Designing a minibinder for a cyanobacterial DUF7734 protein

Target, the DUF7734 domain-containing protein of Synechococcus elongatus: MTLPIHQLEQYSLRHRDWVLRVLAEDQGKAVELLVFRGFSSSLTQPTDFDPDVPVLPASATIQSVQRFRSPYNAEQPLAPPQTWADFAAALEAE

Starting binder, 90 residues: GEEELEEFLELMGESLDELEELVDEAEAAGETSIEALYERGERRVTNRKAKAYFSIFLRALRKSRGKIKEGEIAARIKLLIERYRRRRNQ

Co-folded model of the target and the binder:
Amino acid sequence: MTLPIHQLEQYSLRHRDWVLRVLAEDQGKAVELLVFRGFSSSLTQPTDFDPDVPVLPASATIQSVQRFRSPYNAEQPLAPPQTWADFAAALEAE
Amino acid sequence: GEEELEEFLELMGESLDELEELVDEAEAAGETSIEALYERGERRVTNRKAKAYFSIFLRALRKSRGKIKEGEIAARIKLLIERYRRRRNQ
């Protein structure tokens, strides 16, 4: 329960009308995810179907998080992307 | 709960018809486990947004499915779609 992706999933439960777009890197490969209401799915690769398997492994690095209102429209973000460090700090303040 | 699953359907918009078509195709093929539906969606769906929403919905369904027999999964999905559509037309 300490993985960054799990933190983002929990955050999405507190903001149920938001979709989070997450950019990450896993073993040199770019990964893009959507996070909504406690669940995540990859836009760039197959997602393990088991909901208890994290979509993003601990070896991956989250680069940025960007908020959108549901339904997701890539052209209408609520805010610019934030680095993971800035976003994580904001999570702790909430 | 089933109410939580219906909330995921709200996201799909136009993609909801595509989910229903995918389920119909899977029934015709006799391949209606949640895993088979997931694999069909990964293979057949080209819209990245729709694919992500299908994946999210199916993962939520799997987490909640402890009381649904595999032979009843397609019918359950269609029932959830029908309930969602009825609620939106009130």

The target site combines strands bearing Leu34, Phe36, Phe39, Ser40 and Ser41 with loops bearing Arg37, Tyr72 and the acidic stretch from Thr47 to Asp52. The binder meets it with helices 1, 3 and 4. All structures and outcomes here come from computer predictions assessed at the interface, not from measurements. Each variant is made from, and compared with, the best design so far, called the incumbent.

1. Problem: What happens when binder helix 4 receives R48Y and I56V? Solution: The variant is predicted to bind worse. Arg48 forms a salt bridge with target Glu32, which tyrosine cannot do, and Ile56 rests on target Phe39, Ser40 and Ser41. The variant cannot be placed reliably, and either swap could be responsible.

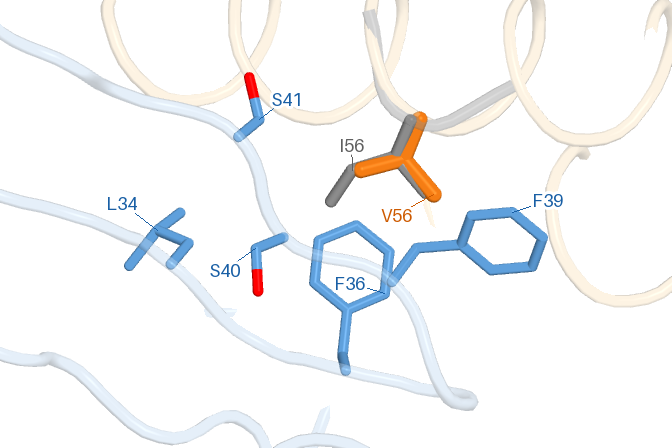
I56V near target Phe36, Phe39 and Ser41, with the old side chain gray, the new one orange and target residues blue. Dashes in these pictures mark polar contacts in a single prediction; the description keeps to bonds found in a majority of the models.

2. Problem: How do K49F and I56S, in the same helix, fare? Solution: The modelled interaction gets weaker, and the binding geometry is uncertain. Lys49 hydrogen-bonds to the backbone of target Tyr72, which a phenylalanine side chain cannot do, while serine removes most of Ile56's hydrophobic bulk. Both losses may matter.

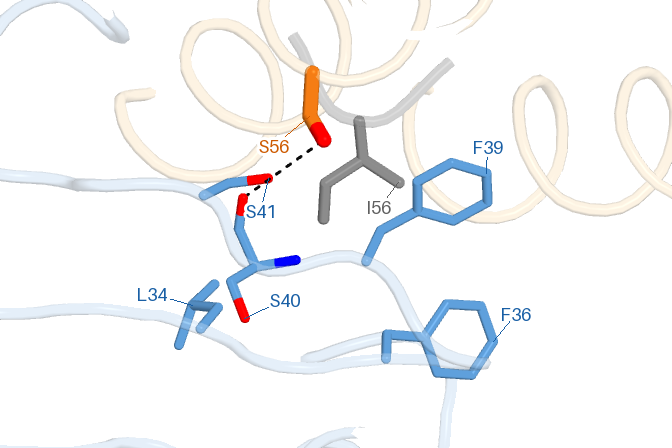
I56S near target Leu34, Phe36 and Phe39.

3. Problem: What does F8M do in helix 1? Solution: It is predicted to be beneficial and is kept. Phe8 lies against target Phe36, Arg37 and Phe39, whereas Met8 touches only Arg37, and binder Glu10 gains a salt bridge to that arginine. The flexible side chain may let the helix settle into this charge pairing.

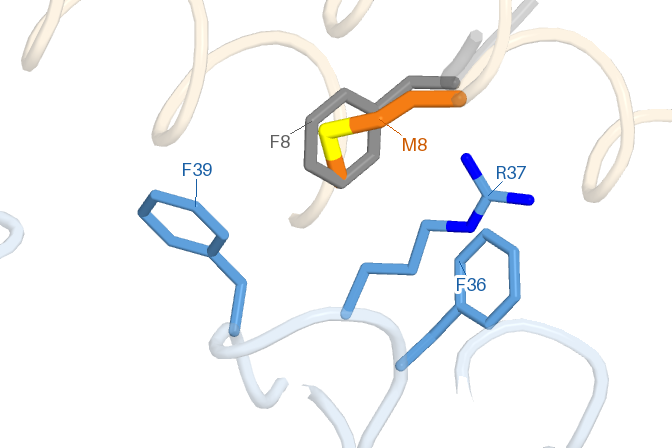
F8M beside target Phe36, Arg37 and Phe39.

4. Problem: What follows from Y38A in helix 3 with R59S in helix 4? Solution: The variant scores far below the incumbent, with no dependable pose. Tyr38 hydrogen-bonds to the backbone of target Thr47, and Arg59 to that of target Ser40 and Val53. Both also lean on target Phe49, and the short replacements probably cannot reach these partners.

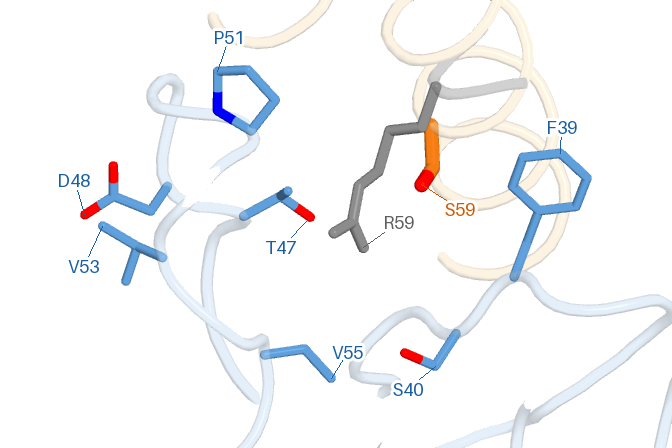
R59S near target Ser40, Thr47 and Val53.

5. Problem: What about I34L in helix 3 with L58E in helix 4? Solution: Predicted binding is much worse, and the pose is unresolved. Binder Ile34 sits against target Phe49, which Leu58 only grazes. Glutamate may be unwelcome beside this ring and its acidic loop, though leucine's different branching could also contribute.

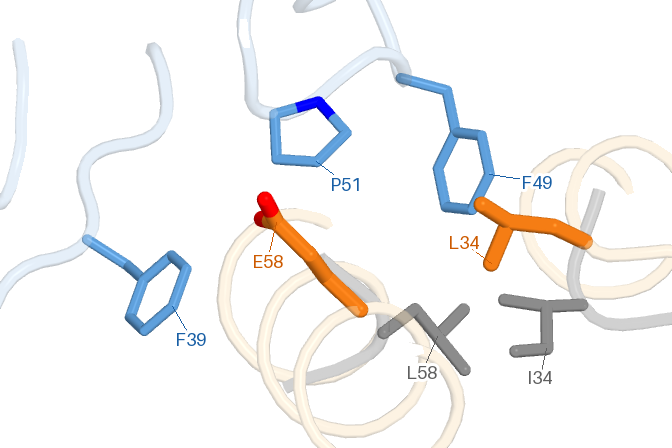
I34L and L58E, overlaid on the earlier pose, near target Phe49 and Pro51.

6. Problem: How does the binder respond to Y38I and R59Y? Solution: The modelled interaction gets much weaker, leaving no trustworthy placement. Isoleucine lacks the hydroxyl that bonds to target Thr47, and tyrosine lacks arginine's charge and multiple hydrogen-bond donors. Bulk alone seems insufficient for this pair.

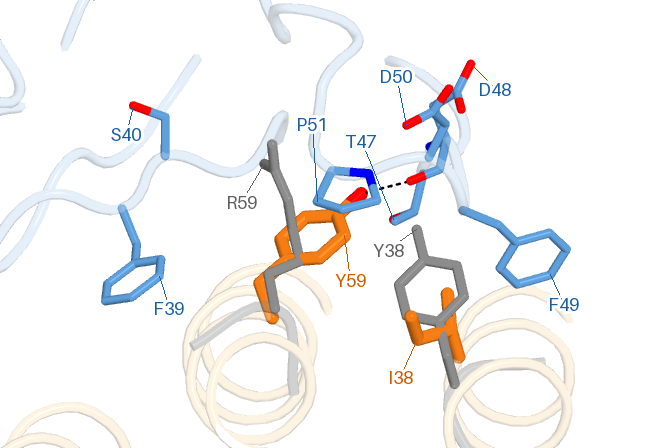
R59Y and Y38I near target Ser40, Thr47 and Phe49.

7. Problem: What does R59S do by itself? Solution: It is predicted to be strongly deleterious. Even with binder Tyr38 intact, no convincing pose emerges. Serine is probably too short to replace Arg59's backbone bonds or its contact with target Thr47, Phe49 and Pro51.

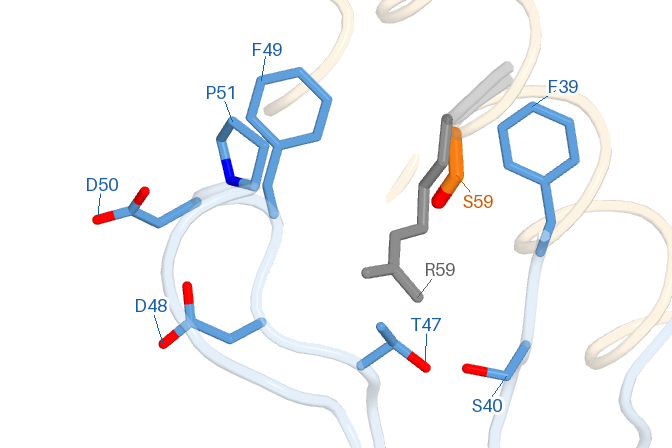
R59S near target Ser40, Phe49 and Pro51.

8. Problem: What comes of L11M in helix 1 with Y53D in helix 4? Solution: Together they are predicted to be neutral, so the incumbent stays. Met11 keeps leucine's contact with target Phe36 and adds target Val19 and a backbone hydrogen bond to Ser70. Asp53 gives up tyrosine's packing on target Tyr72 and scarcely reaches Leu34. Gains and losses may cancel.

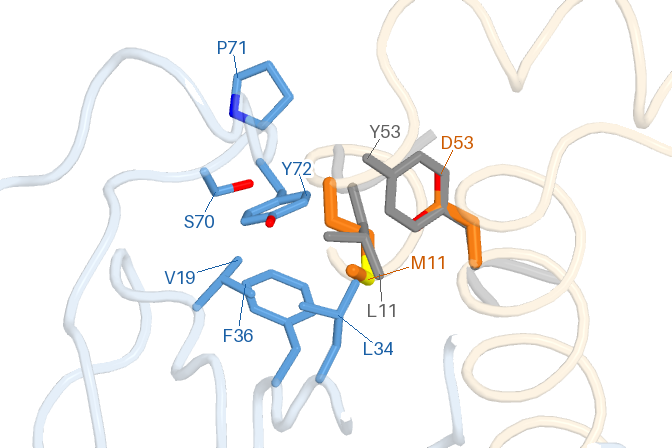
L11M and Y53D among target Val19, Leu34, Phe36 and Tyr72.

9. Problem: How does R59I compare? Solution: It scores far below the incumbent and yields no reliable complex. Isoleucine offers hydrophobic surface but no side-chain donors for target Ser40 or Val53. Together with the serine result, this suggests a need for arginine's reach and polar, charged tip.

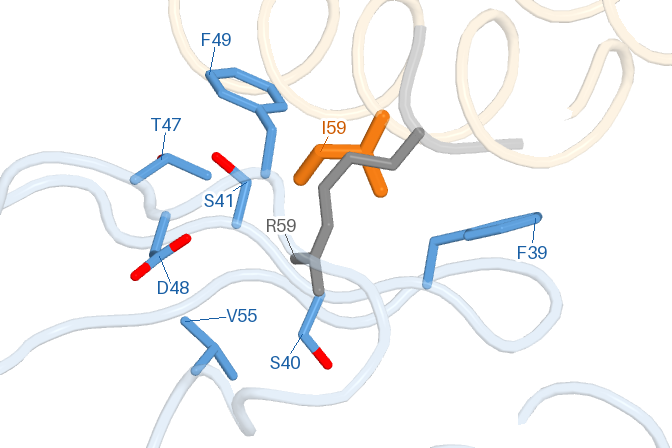
R59I near target Ser40, Thr47 and Phe49.

10. Problem: What is the effect of E42Q in helix 3? Solution: The variant is predicted to bind much better and becomes the incumbent. Both side chains merely brush target Pro46, so direct contact explains little. Elsewhere, binder Ile56 gains target Phe36, and Arg59 bonds to the backbone of target Asp50. Removing a negative charge may ease repulsion from the acidic loop.

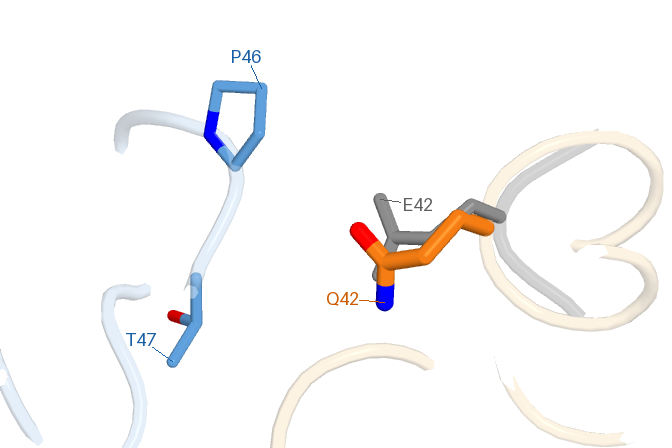
E42Q beside target Pro46 and Thr47.

11. Problem: Where do R59F and R62M, both in helix 4, lead? Solution: The modelled interaction becomes far weaker, with an uncertain pose. Arg59 now bonds to the backbone of target Ser40, Asp48 and Asp50, while Arg62 lies on target Phe49 and Pro51. The swaps strip those donors from position 59 and remove two positive charges facing an acidic loop, a likely double cost.

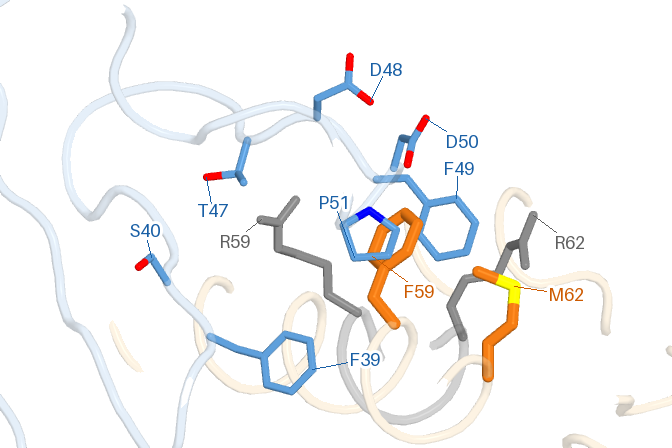
R59F and R62M, overlaid on the earlier pose, near target Asp48, Phe49 and Pro51.

12. Problem: What happens with Y38D and R59Y? Solution: This pair is predicted to bind far worse and cannot be positioned with confidence. Aspartate replaces the ring lying on target Phe49 with a negative charge. Since Arg59 and its backbone bonds go too, the cost of losing Tyr38 remains unknown.

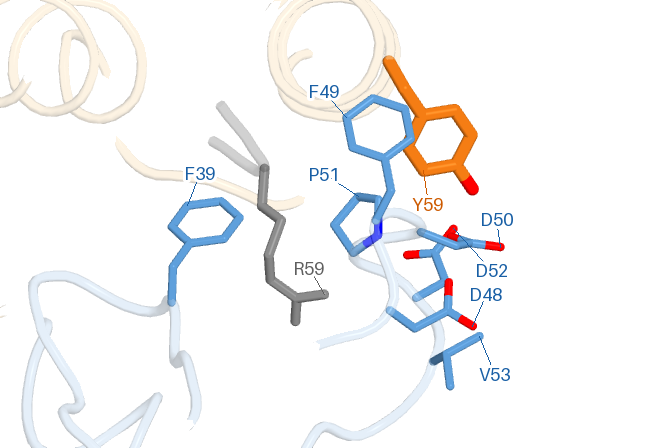
R59Y, overlaid on the earlier pose, near target Asp48, Phe49 and Asp50.

13. Problem: How do L11I and I56V perform together? Solution: The variant scores below the incumbent. Ile11 preserves the contact with target Phe36. Ile56 touches target Leu34, Phe36, Phe39, Ser40 and Ser41, but Val56 keeps only Phe36, and binder Ser55 loses its hydrogen bond to Ser41. The smaller valine is the likelier cause, although it is not tested alone.

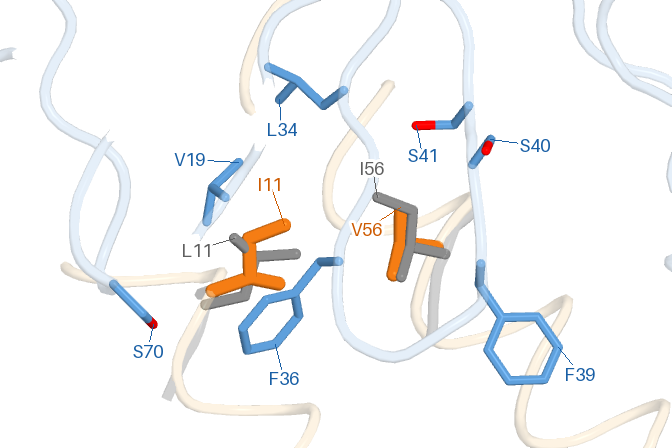
I56V and L11I near target Leu34, Phe36 and Phe39.

14. Problem: What does E35D do in helix 3? Solution: It is predicted to be highly deleterious. Both side chains lie against target Phe49; binder Arg59 gains that ring, while Ile56 loses target Phe36. These shifts hardly explain so large an effect. Aspartate's lower helix propensity may contribute.

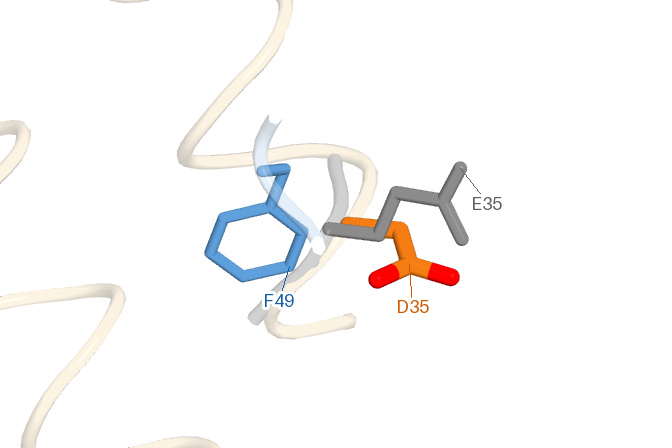
E35D beside target Phe49.

15. Problem: What is the result of R62K? Solution: Predicted binding is essentially unchanged, and the swap is not kept. Lysine retains the packing on target Phe49 and Pro51, although binder Ile56 loses target Phe36. Either long, positive side chain appears to suit this spot.

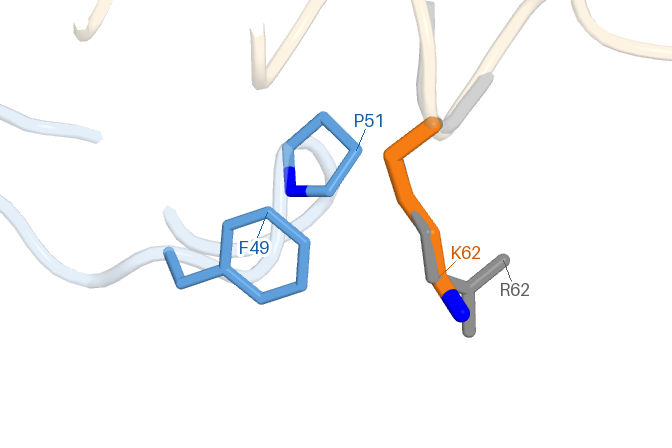
R62K against target Phe49 and Pro51.

16. Problem: How do E7G in helix 1 and K63R in helix 4 fare? Solution: The modelled interaction gets stronger, and both are carried forward. Gly7 gives up glutamate's salt bridge with target Arg37. Arg63 keeps lysine's contacts with target Phe39 and Pro51 and its salt bridge to Asp52, adding a hydrogen bond to the Pro51 backbone. Binder Leu11 also reaches target Val19. Either swap could supply the gain.

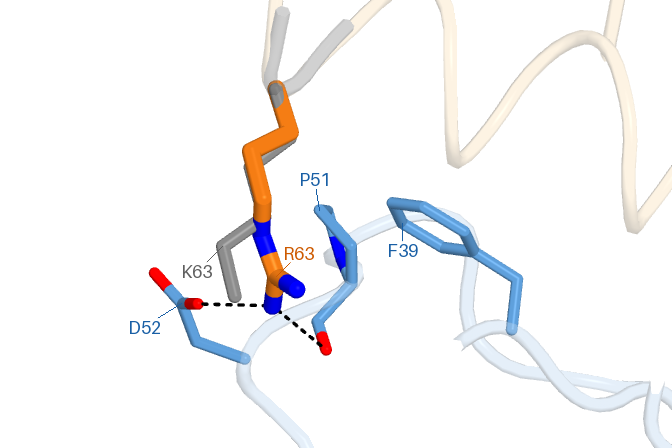
K63R near target Phe39, Pro51 and Asp52.

17. Problem: What follows from Y53Q with R62K? Solution: The variant scores above the incumbent and replaces it. Gln53 loses tyrosine's packing on target Leu34 and only skims Tyr72. Lys62 keeps target Phe49 and Pro51, and binder Ile56 regains target Phe36. R62K alone is neutral in an earlier background, which points tentatively to Y53Q or the combination, but the contacts offer no clear reason.

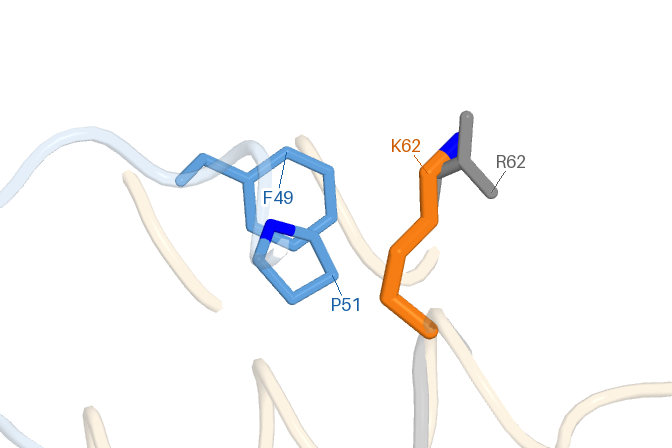
R62K beside target Phe49 and Pro51.

18. Problem: What does E10D do in helix 1? Solution: It is predicted to be neutral, leaving the incumbent in place. Aspartate preserves the salt bridge with target Arg37, so charge seems to matter more than length here.

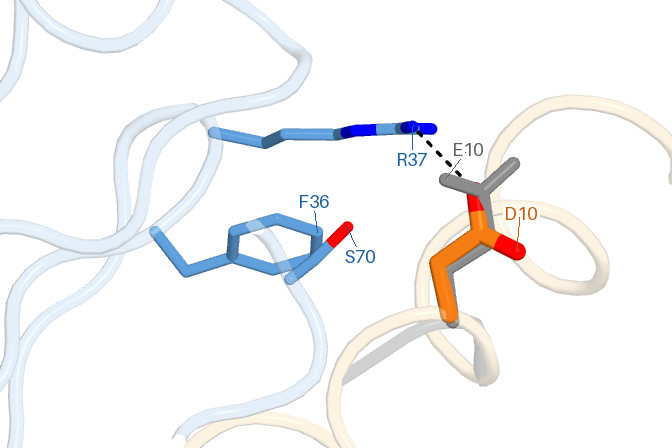
E10D near target Phe36, Arg37 and Ser70.

The best design overall is variant 17, which carries E7G, F8M, E42Q, Y53Q, R62K and K63R. It has a confidently modelled interface and is predicted to bind far better than the starting binder.

Final sequence: GEEELEGMLELMGESLDELEELVDEAEAAGETSIEALYERGQRRVTNRKAKAQFSIFLRALKRSRGKIKEGEIAARIKLLIERYRRRRNQ

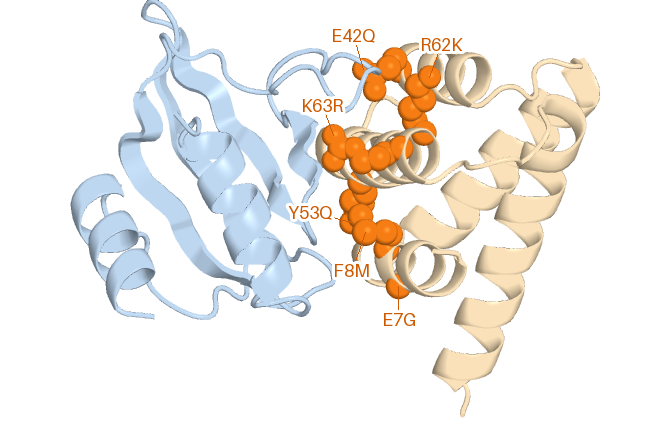
The final complex, with the target pale blue, the binder pale orange and side chains that differ from the start as orange spheres.

Against the target's acidic loop, the predictions favor long, positive binder side chains: above all Arg59, bonding to backbone carbonyls, along with Arg63 near Asp52 and lysine or arginine at 62. Binder Ile34, Glu35 and Tyr38 surround target Phe49, and Gln42 is preferred to glutamate. On the target's strands, the favored design places Ile56 across Leu34, Phe36 and Phe39, supported by Met8 and Leu11. It pairs an acid at binder position 10 with target Arg37, and binder Arg48 with target Glu32, while needing no aromatic ring at 8 or 53. The models argue against replacing Arg59, shortening Glu35 and, less certainly, shrinking Ile56 or adding negative charge near the acidic loop.